# Designing a minibinder against Sm D2

The target is small nuclear ribonucleoprotein Sm D2.

Target sequence: MSLLNKPKSEMTPEELQKREEEEFNTGPLSVLTQSVKNNTQVLINCRNNKKLLGRVKAFDRHCNMVLENVKEMWTEVPKSGKGKKKSKPVNKDRYISKMFLRRDSVIMVLRNPLIAGK

Starting binder sequence: PPKYTKEELKEMLRELYREELPQMFSPEEARRQMDRASRIIDSMSIEELVGTLRLNGVEVEVLQ

Computed backbone of the complex, before any changes:
């Protein structure tokens, strides 16, 4: 039975809370809900040229997020002390156990295709 | 908003992955990850497809 088909004016406070839960489970934020429920990862492209791969521990309706077990990835161009050359970008990463991510830092959120090794 | 079939929604989501994966992985690895993403997309329900696209700013509805 879906509360999404019932007018909000006819709902008790408990029904309104349950309707909100249905919206998170079936609406645009369901990718984040599934990450929280199933411990699945998401791929996030951020405006600071960092890419994140991690699990969503919590989020709000505005898409602000708390992420766990985050692999942060970026590229750097190394600079030699004597001079130059070696202008090829180098891929870097680091681990962040827990972080907060504001919606306005987010460009893109996608489901991670699969866990490493598969 | 425009209405799409399930197969059109899948292709739209594939395009998002095609655009993003090369920014995260080498060309060879991005191709492997794209193959994996395509298989996951093929198994997604309409609700999952629509939700993911809308989260990423694509206005869509399902064609009935």
């Amino acid at each position: 039975m879906s509360l999404l088909n019932k007018p909000k004016s006819e709902m008790t406070p408990e029904e309104l809370q349950k309707r909100e839960e249905e919206e998170f489970n079936t609406g645009p934020l369901s990718v984040l809900t599934q990450s929280v429920k199933n411990n699945t990862q998401v791929l996030i492209n951020c405006r600071n040229n960092k890419k994140l791969l991690g699990r969503v521990k919590a989020f709000d309706r505005h898409c602000n997020m708390v992420l766990e077990n985050v692999k942060e990835m970026w590229t750097e161009v190394p600079k030699s002390g004597k001079g130059k050359k070696k202008s090829k970008p180098v891929n870097k990463d680091r681990y962040i156990s827990k972080m907060f991510l504001r919606r306005d830092s987010v460009i893109m959120v996608l489901r991670n295709p699969l866990i490493a090794g598969k | 908003p425009p209405k799409y079939t399930k197969e059109e929604l899948k292709e739209m989501l594939r395009e998002l992955y095609r655009e993003e994966l090369p920014q995260m992985f080498s060309p060879e690895e991005a191709r492997r990850q794209m193959d994996r993403a395509s298989r996951i997309i093929d198994s997604m329900s309409i609700e999952e497809l629509v939700g993911t696209l809308r989260l990423n700013g694509v206005e869509v509805e399902v064609l009935q």

All structures and outcomes here come from a structural model, so they are plausible predictions that no experiment has checked.

## Step 1: N56->Y

With N56->Y, in the binder's third helix, the modelled interface deteriorates sharply relative to the starting design. The asparagine rests against target M108 and V109 and forms a hydrogen bond to the backbone of V109. With tyrosine, the model cannot place the binder reliably. A short amide suits an exposed strand backbone, and the much larger ring probably neither fits the space nor reproduces the bond. N56 stays.

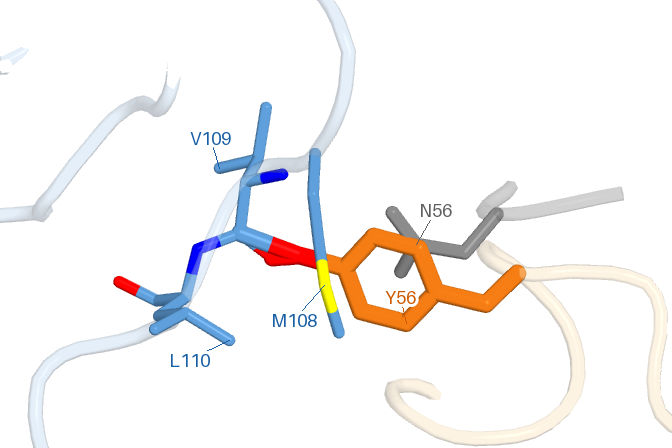
Binder N56->Y near target M108, V109 and L110, with the old side chain in gray, the new one in orange and target residues in blue. Throughout, dashed lines are the polar contacts of just the one model drawn; some don't hold up in repeat predictions, and the text doesn't count them.

## Step 2: Q33->M

The change Q33->M, in the binder's second helix, is strongly favored by the calculation. Glutamine only grazes target P113, whereas methionine lies against both P113 and L114. Elsewhere, binder loop residue F25 gains a contact with target L43. Proline and leucine offer a nonpolar surface, which a flexible hydrophobic side chain probably covers better than a polar amide does. M33 is carried forward.

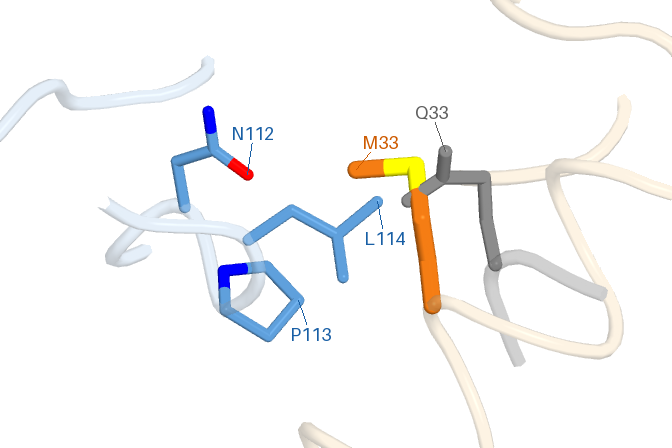
Binder Q33->M beside target N112, P113 and L114.

## Step 3: R36->A

One turn further along the second helix, R36->A improves the modelled interface. The arginine touches target P113, L114 and K118 and hydrogen-bonds to the backbone of K118. Alanine keeps only the P113 contact, while the backbone of binder L55 gains a hydrogen bond to target R103.

The lost contacts would not by themselves suggest a gain. One reading is that holding a long, charged side chain against the target's last residue is worth little, while alanine supports the helix and still meets the proline. The best design so far now carries M33 and A36.

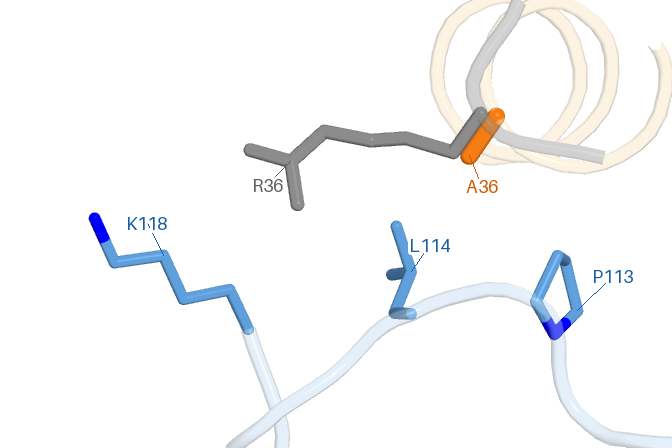
Binder R36->A with target P113, L114 and K118.

## Step 4: Y17->I

Y17->I, in the binder's first helix, is heavily disfavored. Tyrosine does two jobs here: it lies against target L110 and P113, and it hydrogen-bonds to the backbone of target R111. The variant has no dependable placement on the target. Isoleucine is hydrophobic but shorter and lacks a hydroxyl, so the loss of both reach and hydrogen bond is a likely cause. Y17 is kept.

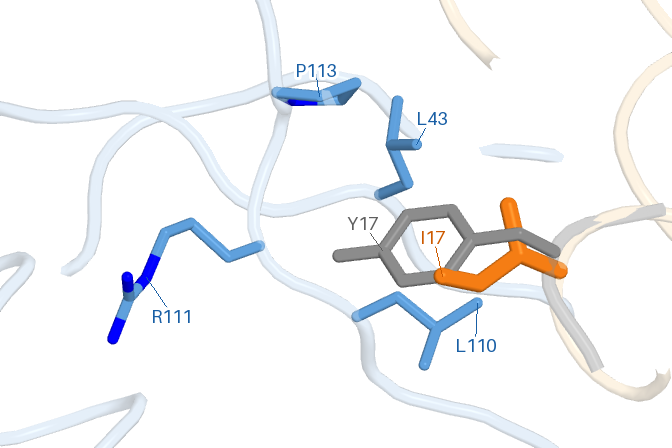
Binder Y17->I, overlaid on the earlier design's pose, near target L43, L110, R111 and P113.

## Step 5: M24->L

The modelled interface deteriorates with M24->L, at the end of the first helix. Methionine reaches three target strand residues, L43, K51 and M73. Leucine holds on to the first two but loses M73. Both side chains are nonpolar, which suggests that the length and flexibility of unbranched methionine matter here. The change is dropped.

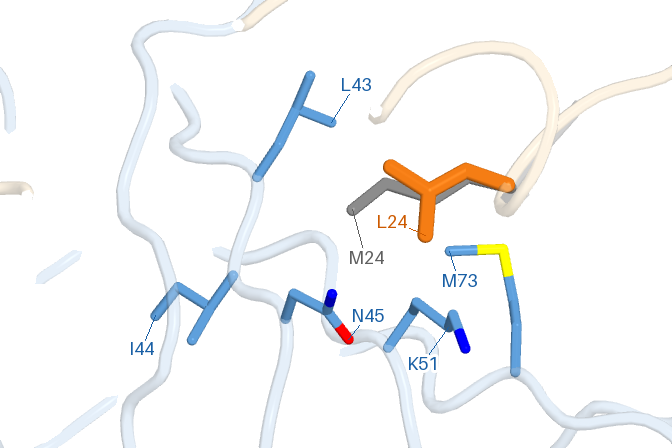
Binder M24->L among target residues including L43, K51 and M73.

## Step 6: L21->D

The calculation strongly disfavors L21->D in the first helix. The leucine makes only glancing contact with target L43, yet with aspartate the model finds no convincing arrangement of the complex. So small a contact hardly explains the result. Leucine may help hold the binder's helices together, or a charge may be costly beside this nonpolar part of the interface. L21 remains.

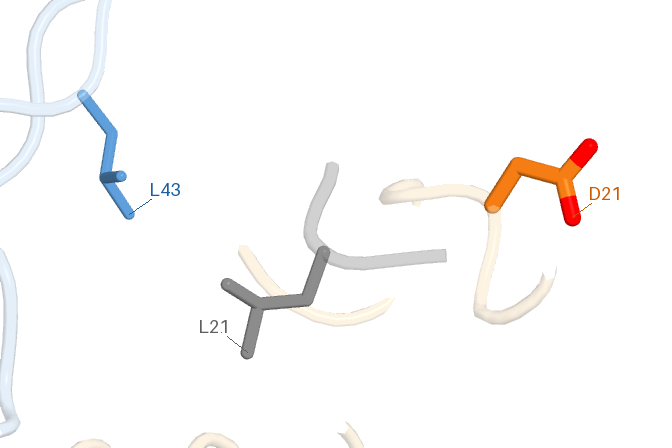
Binder L21->D, superimposed on the earlier design's pose, with target L43.

## Step 7: A36->F

A36->F, in the second helix, makes the modelled interface much worse. Alanine sits against target P113, and the phenylalanine variant cannot be positioned with any certainty. Size alone is an incomplete explanation, since the earlier arginine is accommodated. Arginine can probably bend away toward solvent, whereas a rigid ring close to the helix may crowd the proline. A36 is retained.

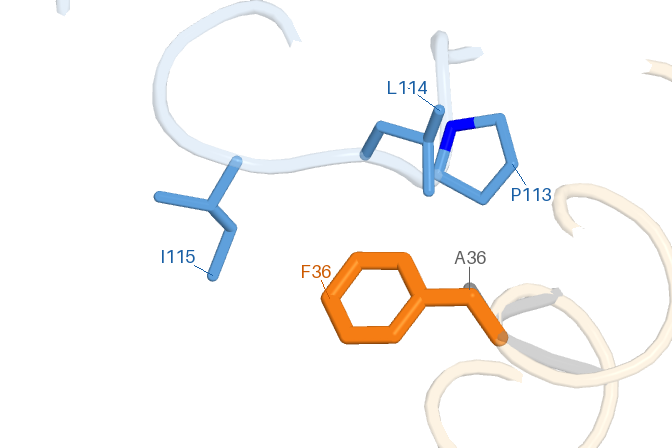
Binder A36->F, overlaid on the earlier design's pose, beside target P113, L114 and I115.

## Step 8: E20->D

Shortening a first-helix side chain with E20->D is disfavored by the calculation. Glutamate hydrogen-bonds to target N45 and lies against N45, M108 and L110. Aspartate keeps the hydrogen bond and the M108 contact but loses the rest of that packing. Because charge and hydrogen bond both survive, the result suggests that glutamate's extra carbon is useful for covering the target's strands. E20 stays in the best design so far.

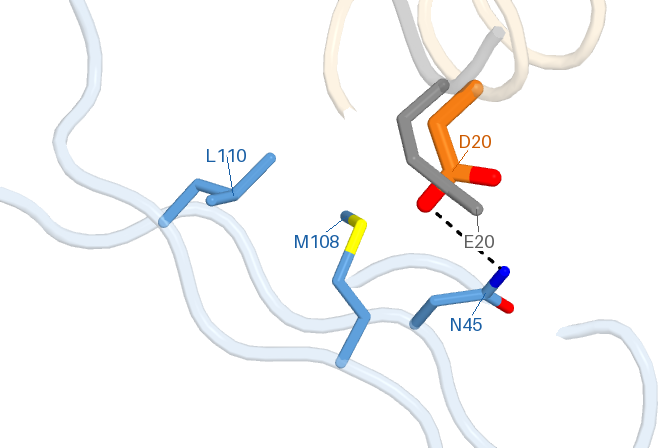
Binder E20->D facing target N45, M108 and L110.

## Step 9: R32->K

After R32->K, in the second helix, the modelled interface is essentially unchanged. Arginine just brushes target K118, and lysine has no persistent contact with the target. The position appears peripheral, so exchanging one long, positive side chain for another has little to disturb. The design keeps R32.

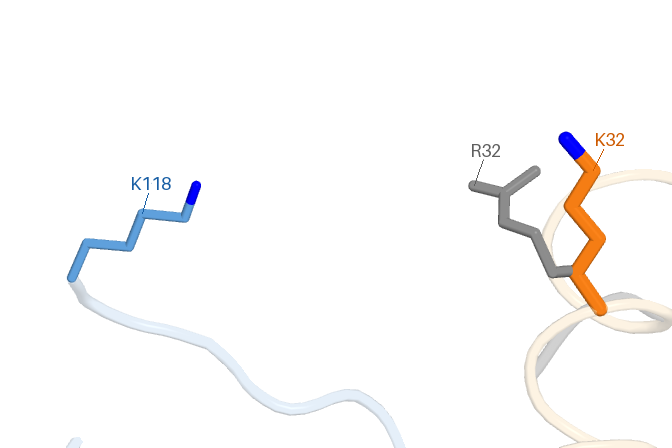
Binder R32->K near target K118.

## Step 10: E48->N

The calculation is about neutral on E48->N, in the third helix. Glutamate has no lasting target contact, and asparagine only skims target N25 and S30. Neither these marginal contacts nor the removal of a negative charge seems to count for much at the rim of the site. The change is not carried forward.

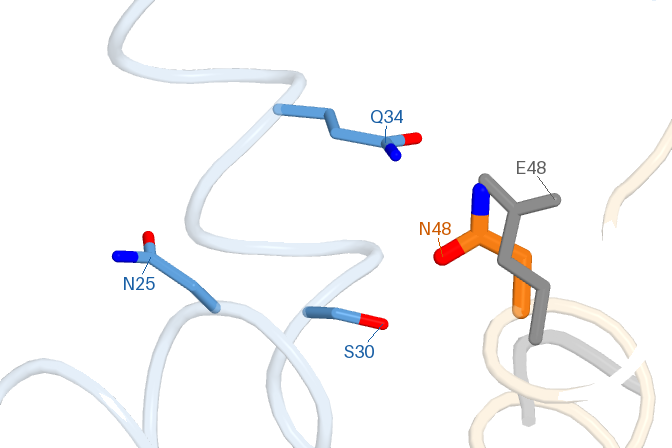
Binder E48->N with target N25, S30 and Q34.

## Step 11: E20->L

With E20->L, in the first helix, the modelled interface improves. Leucine gives up the hydrogen bond to target N45, but it still lies against N45, M108 and L110 and adds target L43 and K51.

This agrees with step 8, where aspartate keeps the bond, covers less surface and fares worse. Together the variants suggest that nonpolar coverage matters more at binder position 20 than the hydrogen bond does. Leucine may also avoid the cost of partly burying a charge. L20 joins M33 and A36 in the best design so far.

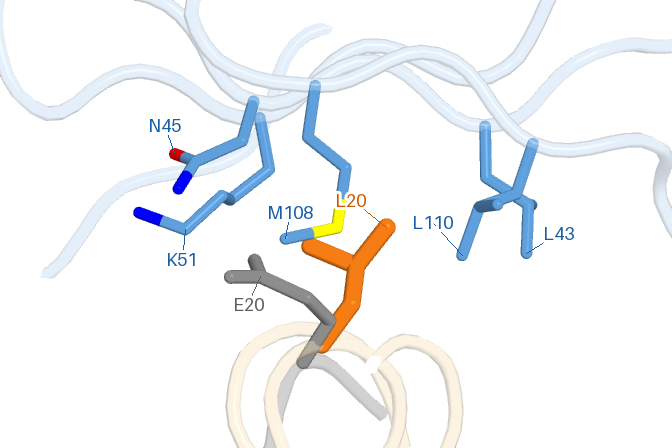
Binder E20->L among target L43, N45, K51, M108 and L110.

## Step 12: L16->I

L16->I, one turn earlier in the same helix, is disfavored. Either side chain touches target M108 and L110, but with isoleucine the neighboring binder residue L20 loses its contacts with target L43 and M108. Isoleucine branches closer to the backbone, which may shift the local packing enough to displace L20. A change can thus preserve its own contacts while disturbing those of a neighbor. L16 stays.

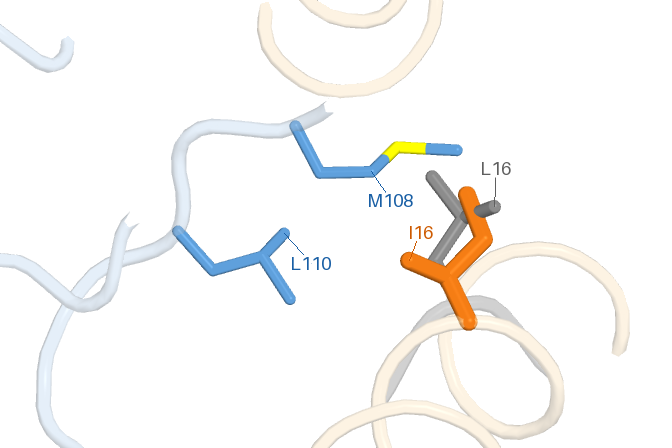
Binder L16->I against target M108 and L110.

## Step 13: M24->K

A large deterioration of the modelled interface follows M24->K. Methionine spans target L43, K51 and M73, while the lysine variant yields no trustworthy complex. Lysine is also long and unbranched, but it would bring a positive charge next to two hydrophobic residues and the target's own K51. Taken with step 5, this suggests that the position needs both reach and nonpolar character. M24 is kept.

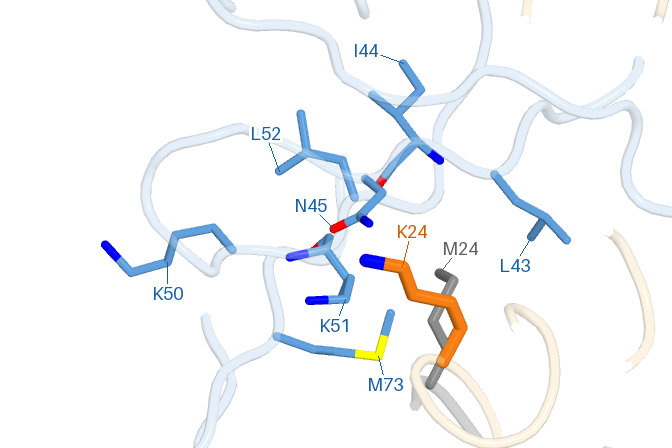
Binder M24->K, superimposed on the earlier design's pose, among target residues including L43, K51 and M73.

## Step 14: R54->K

R54->K, in the third helix, makes no appreciable difference to the modelled interface. Arginine and lysine both rest on target P28. The contact probably uses the hydrocarbon stretch that the two share, leaving the type of charged tip unimportant. R54 remains.

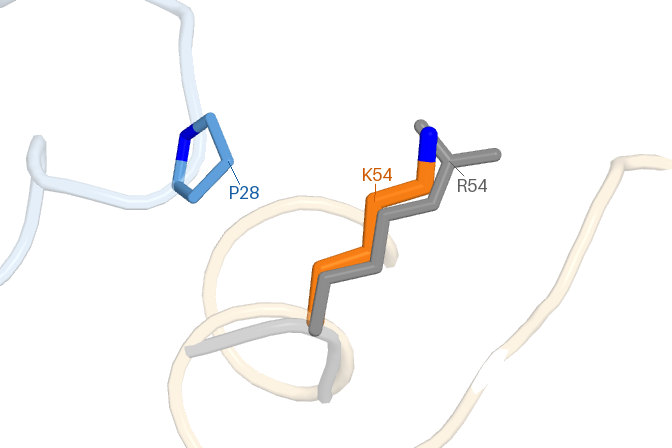
Binder R54->K next to target P28.

## Step 15: L21->D

Repeated on the design that now carries L20, L21->D is again strongly disfavored. Leucine's faint contact with target L43 gives way to no consistent contact, and the losses extend to its neighbors. Binder Q23 loses both its hydrogen bond and its packing with target K51, and binder M24 no longer meets target L43. This supports an indirect role for L21, perhaps in holding the end of the first helix in position. The leucine is retained.

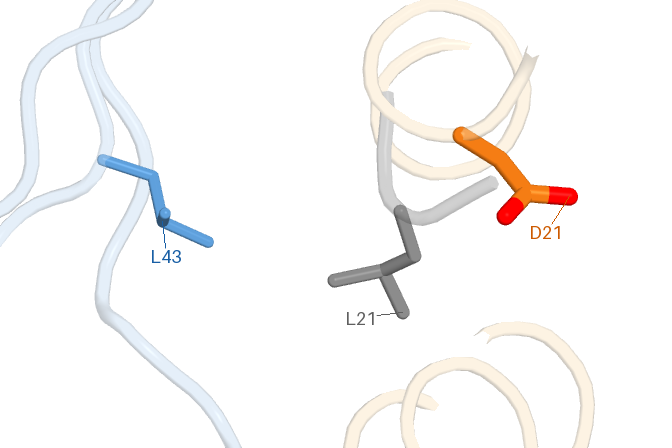
Binder L21->D near target L43.

## Step 16: Y17->E

The modelled interface deteriorates greatly with Y17->E. Glutamate still touches target L110, but it loses tyrosine's contact with P113 and the hydrogen bond to the R111 backbone. A charged carboxylate offers neither a broad ring surface nor a hydrogen-bond donor. With isoleucine also disfavored, the position seems to depend on tyrosine's combination of length, ring and hydroxyl, although these variants do not separate those features. Y17 stays.

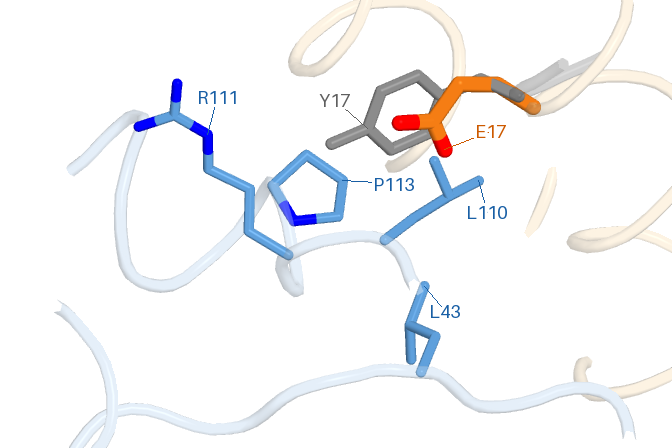
Binder Y17->E with target L43, L110, R111 and P113.

## The resulting design

The best design overall is the one from step 11, carrying Q33->M + R36->A + E20->L. The calculation strongly favors it over the starting design, and its interface is predicted with confidence.

Final binder sequence: PPKYTKEELKEMLRELYRELLPQMFSPEEARRMMDAASRIIDSMSIEELVGTLRLNGVEVEVLQ

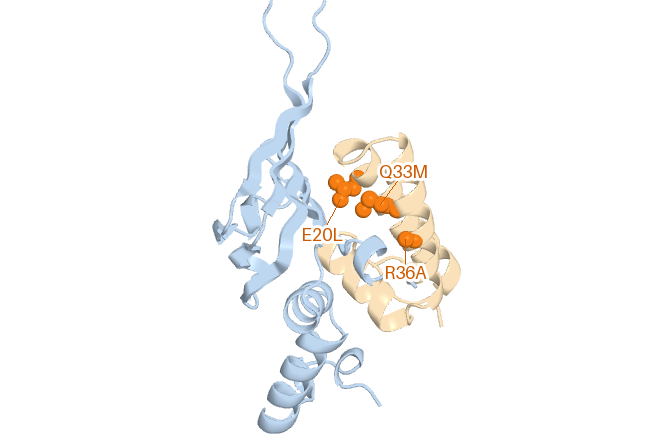
The whole final complex, with the target in pale blue, the binder in pale orange and the side chains that differ from the start as orange spheres.

## What Sm D2 wants from a binder

The predictions favor well-fitted nonpolar side chains from the first helix over the target's strand surface at L43, M73, M108 and L110. Leucine is preferred to isoleucine at binder position 16 and to either acidic residue at 20, and methionine is preferred to leucine or lysine at 24. Tyrosine at 17 links this surface to target P113 and bonds to the R111 backbone. Leucine at 21 appears to support the arrangement despite little direct contact.

Around target P113 and L114, the model favors methionine at binder position 33 and a small alanine at 36. In the third helix, it favors keeping the compact N56, which bonds to the backbone of target V109. Binder T52 and L55 together cover target P28, V31 and V109, though neither is varied here. The substitutions tried at binder positions 32, 48 and 54 make little difference.

The predictions argue against bulky aromatic rings at binder positions 36 and 56, against acidic residues at 17, 20 and 21, and against a positive charge at 24. Along the first helix, even conservative changes in length or branching can cost packing in the model.